Reading mutations in a minibinder against a fish interleukin

We start with an 89-residue helical minibinder that lays its second and third helices against a largely helical surface of an interleukin from the fish group Euacanthomorphacea. Every structure and outcome here is computed by a model, and none is measured.

Target sequence: MKLVVLCLFAVYCFSVANTTPLTRRKLEEVLRQLSEVKESLQHSDKMLSAPPENIEDCCCLSALSCFRANLNLHFNITEKKQKKLYKSLNSSITERGLNFCNPGSDTATCQDCDLHPKVNVQEFFQSLESLIQRAITKLTMK

Starting binder: SARERMHWRMYNRIVELAEEGREYEAFEIMIDLVILLMEDDDQDDPADEEMEQLLMMLADGNESAETRKAIIRRLIMLMRRKMRRMYGQ

Co-folded model of the target and the binder:
Amino acid sequence: MKLVVLCLFAVYCFSVANTTPLTRRKLEEVLRQLSEVKESLQHSDKMLSAPPENIEDCCCLSALSCFRANLNLHFNITEKKQKKLYKSLNSSITERGLNFCNPGSDTATCQDCDLHPKVNVQEFFQSLESLIQRAITKLTMK
Amino acid sequence: SARERMHWRMYNRIVELAEEGREYEAFEIMIDLVILLMEDDDQDDPADEEMEQLLMMLADGNESAETRKAIIRRLIMLMRRKMRRMYGQ
């Protein structure tokens, strides 16, 4: 009785912090940043490698890295909105949200970034938005 | 502005909750305020990375009570400094 109540008070202290609200709110901000950048680049005619939307869970961090590399290589990430997006995609909070790989899963060989199909800018951002939305969906279903 | 007043009200509530030892409730408001400030800020603020790292440490929940209090005080100072710059105080 008293011991159980004391244990509940100890758990009530900050020791049981929930990372889900932090991660979800960050990923929602990333989606807003993506929408702004996609709008600003709607007239671009670039073709870029983009990881497909159906990439397996254990390759989602590799896919994020590929999207960041293509952003850095093909766009002006010193522009305010593009810089904010690039920084948010590099955030440890974002990376935590895309770490779906179960420790007991087979070690997957992820496809090299350059081997992904080339797509237009709108398709590139749509695939990245899909990856971020997939992470948000997983947080709300757990 | 109404947005500025809302952000200062959130900041003051964070400080009040932290002083009362209601750290979990303060943390939830800090998440919202940090993200809102980063969204509203037109400048590249180097404090943003530090604030996110500190929020991650609090979210993990593995810090001692003394370290948690220090992290919360640091976050409060960083948010105040950012808002003073953004809102001209």
């Amino acid at each position: 009785m008293k011991l159980v109540v004391l244990c509940l008070f100890a758990v009530y202290c900050f020791s049981v912090a929930n990372t889900t609200p932090l991660t979800r709110r960050k990923l929602e901000e990333v989606l807003r940043q993506l929408s702004e950048v996609k709008e600003s680049l709607q007239h671009s005619d670039k073709m870029l490698s983009a990881p497909p939307e159906n990439i397996e869970d254990c390759c989602c961090l590799s896919a994020l890295s590929c999207f960041r590399a293509n952003l850095n290589l093909h766009f002006n990430i010193t522009e305010k909105k593009q810089k904010k997006l690039y920084k948010s995609l590099n955030s440890s909070i974002t990376e935590r949200g895309l770490n779906f790989c179960n420790p007991g899963s087979d070690t997957a060989t992820c496809q090299d970034c350059d081997l992904h199909p080339k797509v237009n800018v709108q398709e590139f951002f749509q695939s990245l938005e899909s990856l971020i939305q997939r992470a948000i969906t997983k947080l709300t279903m757990k | 502005s109404a947005r500025e007043r809302m952000h200062w009200r959130m900041y003051n509530r964070i400080v009040e909750l932290a002083e009362e030892g209601r750290e979990y409730e303060a943390f939830e408001i800090m998440i919202d305020l940090v993200i809102l400030l980063m969204e509203d800020d037109d400048q590249d603020d180097p404090a943003d990375e530090e604030m996110e790292q500190l929020l991650m440490m609090l979210a993990d929940g593995n810090e001692s009570a003394e370290t948690r209090k220090a992290i919360i005080r640091r976050l409060i100072m960083l948010m105040r400094r950012k808002m003073r710059r953004m809102y001209g105080q």

On binder helix 2, Y24 and F27 meet target F14, I31 and I35 cover target L22, R25 and E29, and D32 pairs with target R25. On helix 3, L55, M56 and A59 supply nonpolar contacts, while E52 and D60 form salt bridges with target K26 and R96. Between these helices, D44 pairs with target K83 and K87.

Each mutant is made from and compared with the best design so far, the incumbent. Residues are the binder's unless marked as the target's.

What happens with D45->N, E52->A and R68->L?

Prediction: binding is sharply reduced, and the model cannot place the binder reliably. Alanine cannot reproduce E52's salt bridge to target K26 or its hydrogen bond to target S91. D45 only grazes target K87 and R68 has no steady partner, so E52->A is the likeliest cause, though it is not isolated.

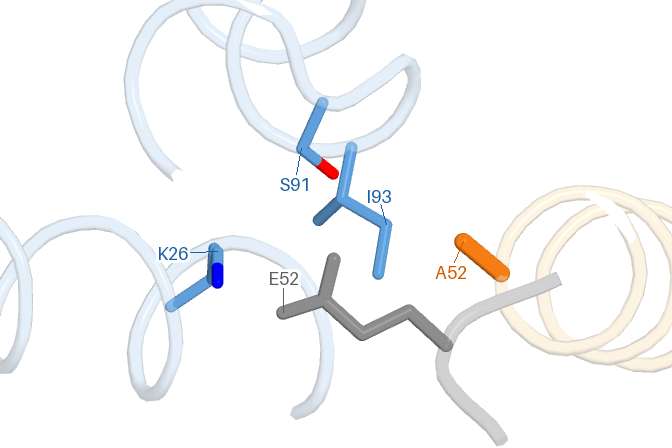
E52->A beside target K26, S91 and I93, with the old side chain gray, the new one orange and target residues blue. Each close-up shows one of several predicted models, with close polar atoms joined by dashes; the text goes by what most predictions agree on, which may be fewer bonds.

How about E23->L, D44->N and M56->R?

Prediction: a much weaker binder, with no dependable placement. E23 has little contact to lose, but D44->N removes the charge facing target K83 and K87. M56->R puts a positive charge where methionine rests against target S92, I93 and R96, plausibly repelling that arginine.

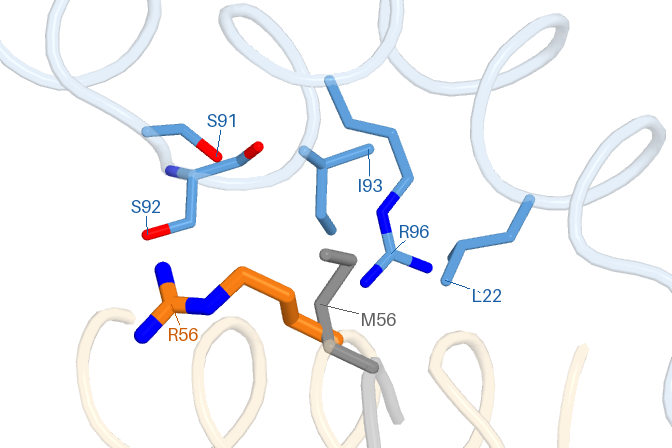
M56->R laid onto the earlier pose, with target L22, S91, S92, I93 and R96.

What follows from D45->E, E52->R and D60->G?

Prediction: very harmful, leaving the binding mode unresolved. D45->E keeps its charge, but helix 3 gives up the acids paired with target K26 and R96. An arginine facing that lysine may turn attraction into repulsion.

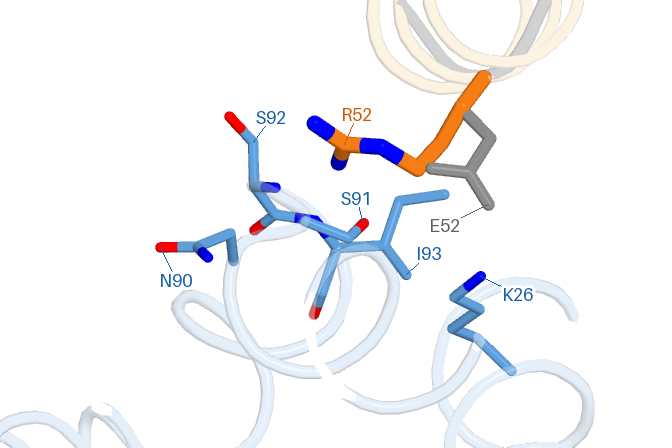
E52->R laid onto the earlier pose, with target K26, N90, S91, S92 and I93.

And D41->Y with E52->M?

Prediction: binding is greatly reduced, and no clear complex emerges. Methionine might preserve E52's contact with target I93, but cannot make its salt bridge. Tyrosine could also disturb the loop where D41 makes a backbone hydrogen bond with target K84.

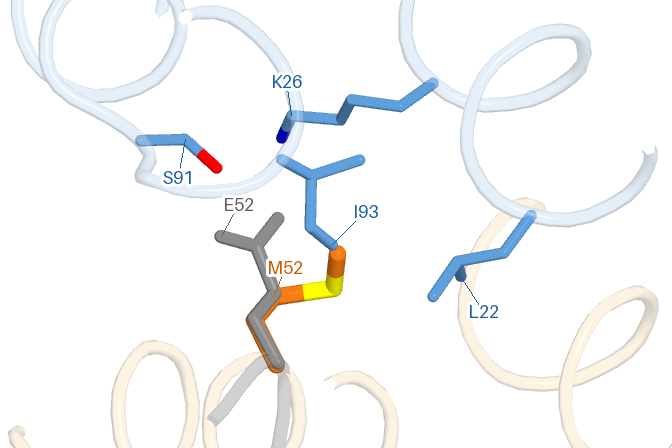
E52->M laid onto the earlier pose, with target L22, K26, S91 and I93.

What would you expect of E28->L and N62->V?

Prediction: binding is improved, and both mutations pass into a new incumbent. Neither old residue has a steady partner. Now L28 on helix 2 rests against target P21, a nonpolar ring that plausibly suits leucine, while V62 in a loop brushes target C13 and F14.

The binder also shifts. Y24 leaves target F14 and joins E23 and F27 at target Y12, and A59 gains a hydrogen bond with target N18, backbone to backbone. Neither mutation can take sole credit.

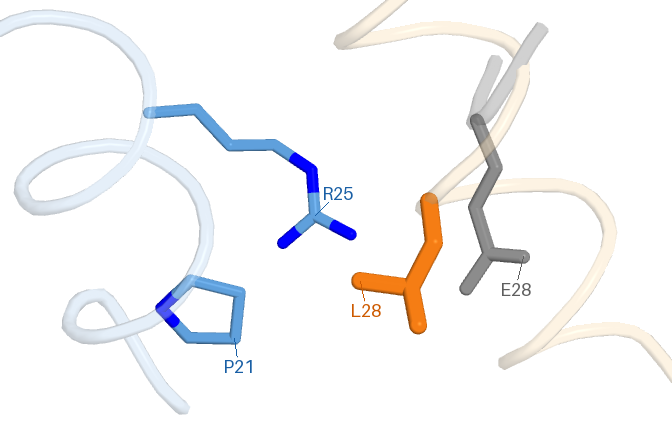
E28->L with target P21 and R25.

Where do F27->M, Q53->S and L55->Y take us?

Prediction: to a far weaker binder that cannot be placed with confidence. Q53 has no steady contact, whereas F27 meets target Y12 and L55 meets target L22. Losing one aromatic ring while crowding another into a leucine's space may spoil the fit.

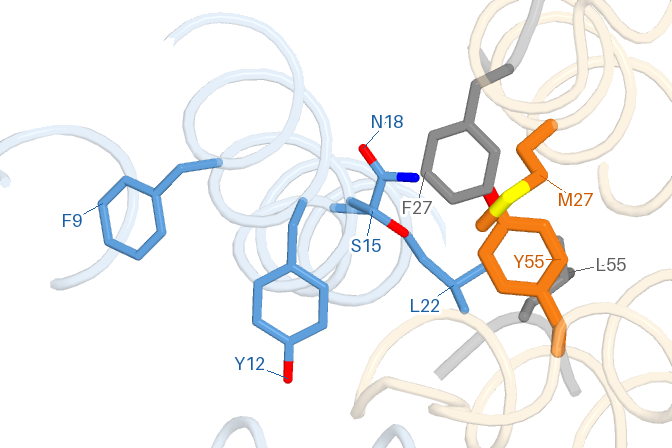
F27->M and L55->Y with target F9, Y12, S15, N18 and L22.

What do Y24->I, Q53->R and E63->L do?

Prediction: binding is reduced. Position 24 trades target Y12 for target F14, position 63 loses its contact with target F14, and position 53 stays unengaged. The binder shifts, costing E23 and F27 their hold on target Y12 and A59 its backbone bond, which may explain the decline.

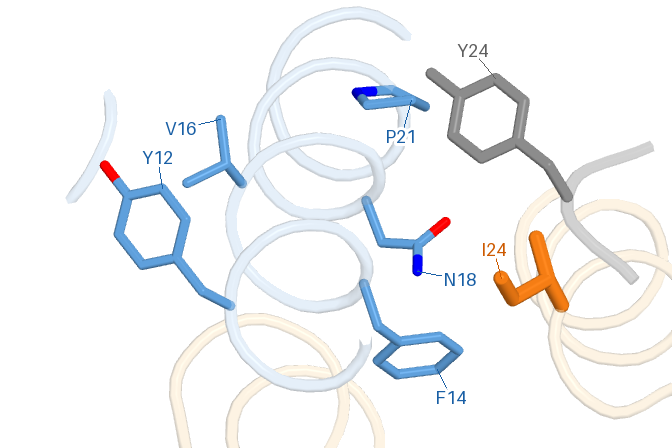
Y24->I with target Y12, F14, V16, N18 and P21.

How does a mutant with Y24->Q, E52->W and R73->D fare?

Prediction: a weaker binder, in a shifted position. Tryptophan spreads across target L22, R25, K26 and I93, perhaps partly offsetting E52's lost polar bonds, and E49 and Q53 gain hydrogen bonds to target S91 and S92. However, position 24 lets go of target Y12, and position 73 of target L6.

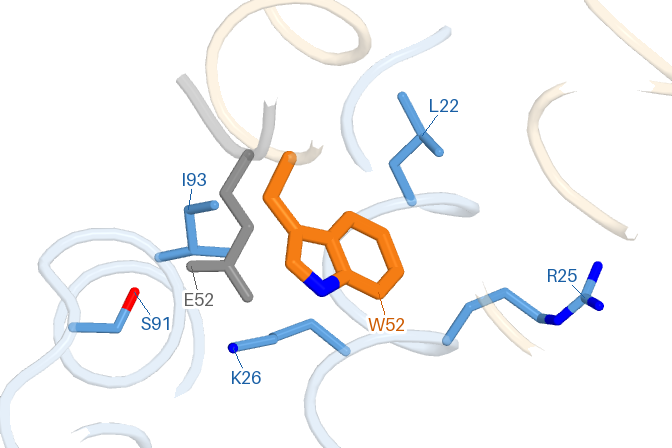
E52->W with target L22, R25, K26, S91 and I93.

What about E23->W, E52->F and R68->W?

Prediction: binding is severely reduced, with no trustworthy arrangement. In the incumbent, E23 touches target L8 and Y12, E52 pairs with target K26, and R68 on helix 4 hydrogen-bonds to the backbone of target A10. Bulky rings probably cannot replace this mix of interactions.

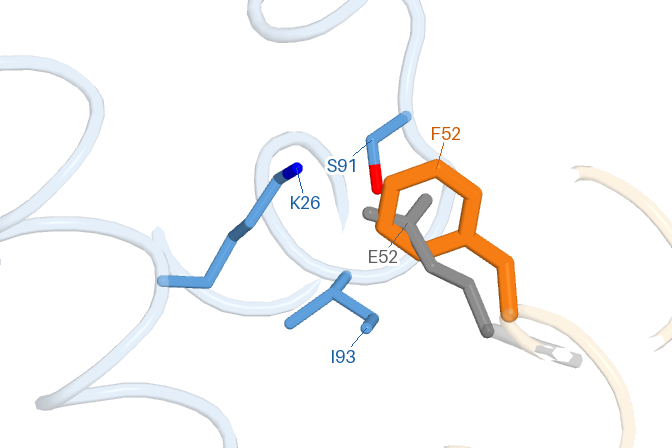
E52->F laid onto the earlier pose, with target K26, S91 and I93.

What comes of E39->Y, E52->R and L58->T?

Prediction: a much weaker binder of uncertain placement. Removing E39's charge might ease repulsion from target E29 and E36. Any relief is apparently outweighed, perhaps by the reversed charge facing target K26 or the shortened side chain at target C13.

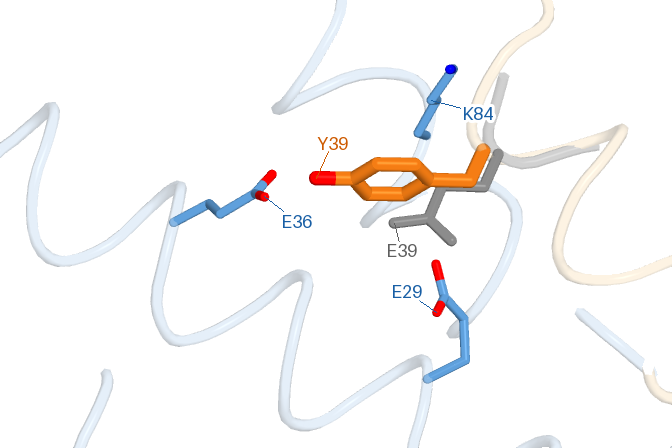
E39->Y laid onto the earlier pose, with target E29, E36 and K84.

How would you judge A59->L with I72->G?

Prediction: very harmful, and the model settles on no complex. A59 lies against target T19, close enough for a backbone bond to target N18, so leucine may not fit. Glycine removes I72's side chain from target L6 and F9 and could loosen helix 4.

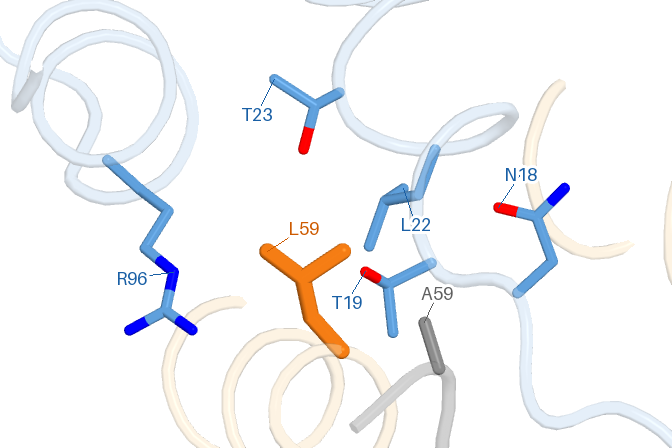
A59->L with target N18, T19, L22, T23 and R96.

What if the mutations are I14->L and I31->L?

Prediction: binding is reduced. Position 14 on helix 1 keeps target F9, while position 31 keeps target L22 but exchanges target R25 for target P21. L28 picks up that arginine and M38 gains a backbone bond, yet F27 leaves target Y12 and A59 loses its bond to target N18. These mixed changes offer no clear explanation.

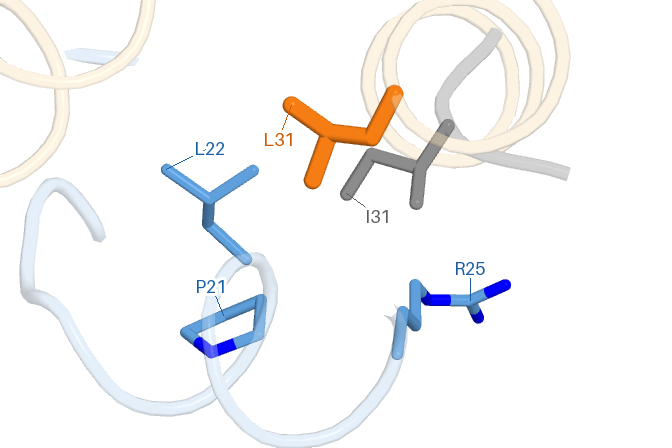
I31->L with target P21, L22 and R25.

And Y24->W, I31->D and I76->V?

Prediction: binding is greatly reduced, with no reliable docking. I76 only skims the target, and Y24->W enlarges the ring at target Y12. Aspartate at 31 might seem suited to target R25, but the isoleucine also covers target L22, where burying a charge is probably costly.

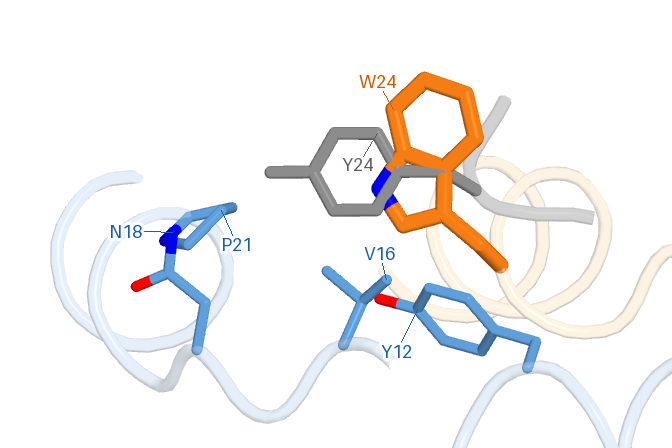
Y24->W laid onto the earlier pose, with target Y12, V16, N18 and P21.

What is the effect of D44->W, A59->L and R68->F?

Prediction: a far weaker binder whose position is unresolved. D44 only brushes target K83 and K87 in this incumbent. Suspicion therefore falls more on crowding at position 59 and on phenylalanine's inability to make R68's hydrogen bond to target A10.

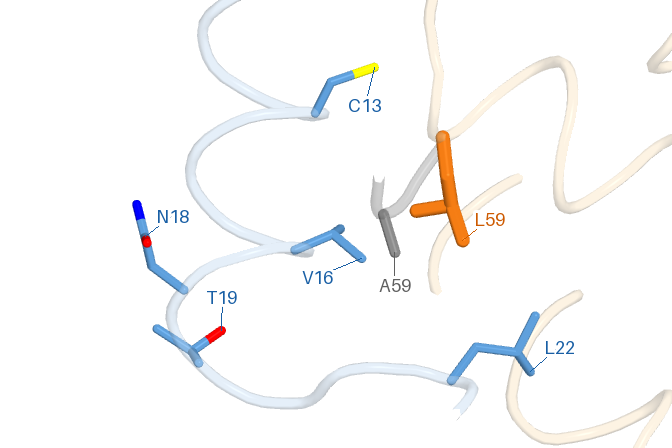
A59->L with target C13, V16, N18, T19 and L22.

How do F27->M, G61->I and R68->W play out?

Prediction: they are strongly harmful. The binder shifts and I61 reaches target S15, but position 27 leaves target Y12, and W68 keeps none of arginine's contacts with target A10, C13 and F14. A59 also parts from target N18 and T19, so the losses seem to outweigh the gain.

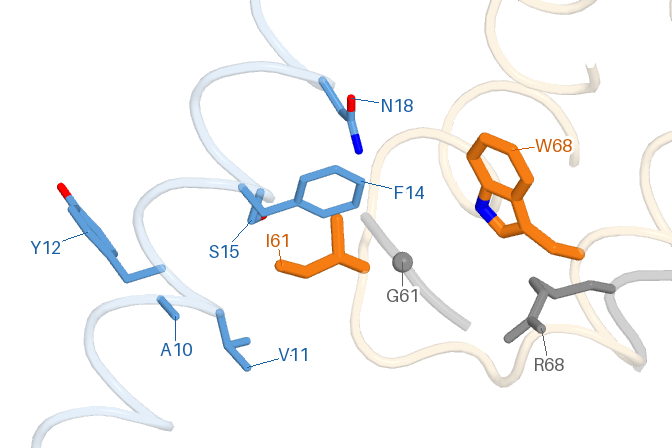
R68->W and G61->I, with the old binder laid onto the new pose, beside target A10, V11, Y12, F14, S15 and N18.

What happens with I14->E and D60->S?

Prediction: binding is steeply reduced, and no convincing complex forms. I14->E puts a charge where isoleucine meets the ring of target F9, and D60->S removes the salt bridge to target R96. Either could be responsible.

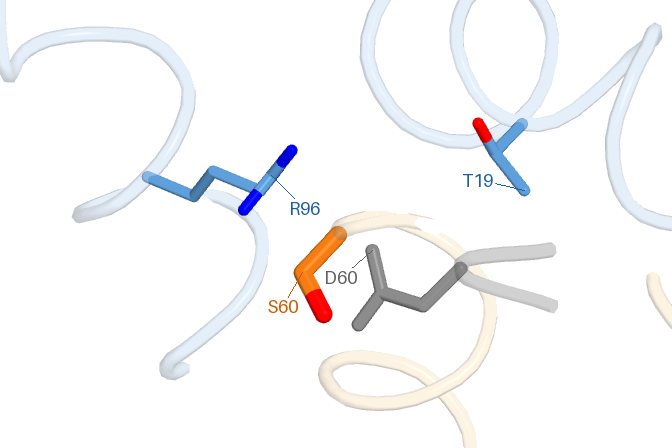
D60->S with target T19 and R96.

What about M30->N, D42->Q and L58->M?

Prediction: a much stronger binder, and all three mutations enter the incumbent. Position 30 releases target F9, loop position 42 swaps a salt bridge with target K80 for a hydrogen bond, and position 58 moves from target C13 to target F14. As the binder shifts, E23 and F27 leave target Y12 and E39 meets target R32. Better overall seating may be the reason, since no single contact explains so large a gain.

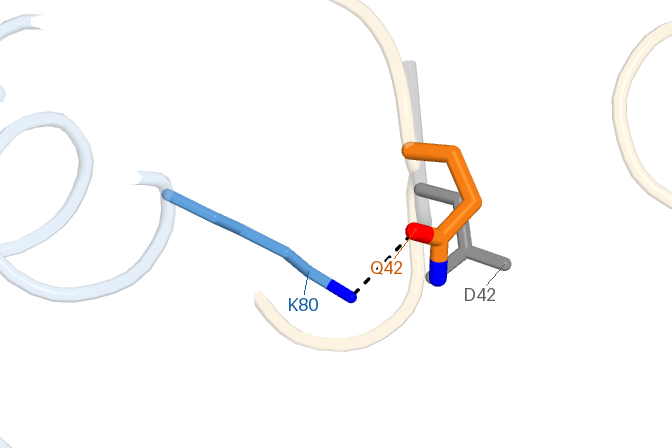
D42->Q with target K80.

Where do I35->R, E39->Y and D45->Y lead?

Prediction: binding is greatly reduced, and the binder sits differently. Position 35 moves from target R25, K26 and E29 to target P21, L22 and R25. Y39 touches target R25, abandoning glutamate's bonds to target R32 and K84, and Y45 finds no steady partner. An arginine facing a basic patch may drive the rearrangement.

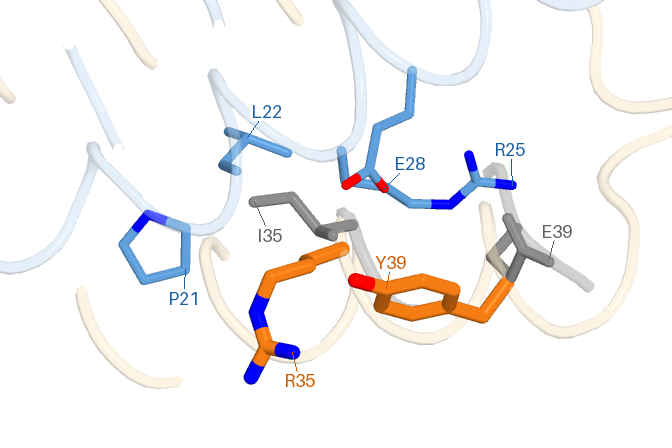
E39->Y and I35->R, with the old binder laid onto the new pose, beside target P21, L22, R25 and E28.

The best design overall carries E28->L, M30->N, D42->Q, L58->M and N62->V. Its interface is modelled with confidence, and it is expected to be a much stronger binder than the start.

Final binder: SARERMHWRMYNRIVELAEEGREYEAFLINIDLVILLMEDDQQDDPADEEMEQLLMMMADGVESAETRKAIIRRLIMLMRRKMRRMYGQ

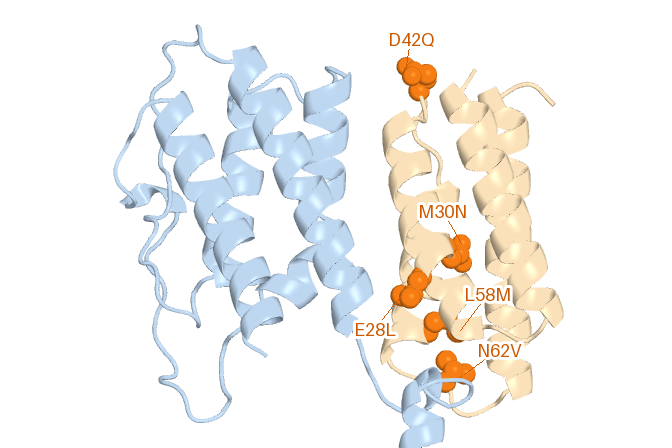
The final complex, with the target pale blue, the binder pale orange and side chains that differ from the start as orange spheres.

What, then, does this target want? The predictions favor a nonpolar center, with L28, I31 and I35 on helix 2 and L55 and M56 on helix 3 covering target P21, L22, R25, K26 and I93. Beside it, aromatic Y24 and F27 join M58 and R68 around target F14, whose backbone bonds to that of V62. A small residue at 59 appears to allow a close approach to target N18 and T19.

Around that center, they favor acids facing the target's basic residues: D32, E39, D44, D48, E52 and D60 pair with target R25, R32, K83, K87, K26 and R96, respectively. At target K80, neutral Q42 appears sufficient.

They disfavor every mutant that replaces E52 or R68, along with those that put charge at 14, 31, 35 or 56, add bulk at 55 or 59, or remove the ring at 27 or the acid at 60. Because these mutations all come in combinations, each preference remains an inference.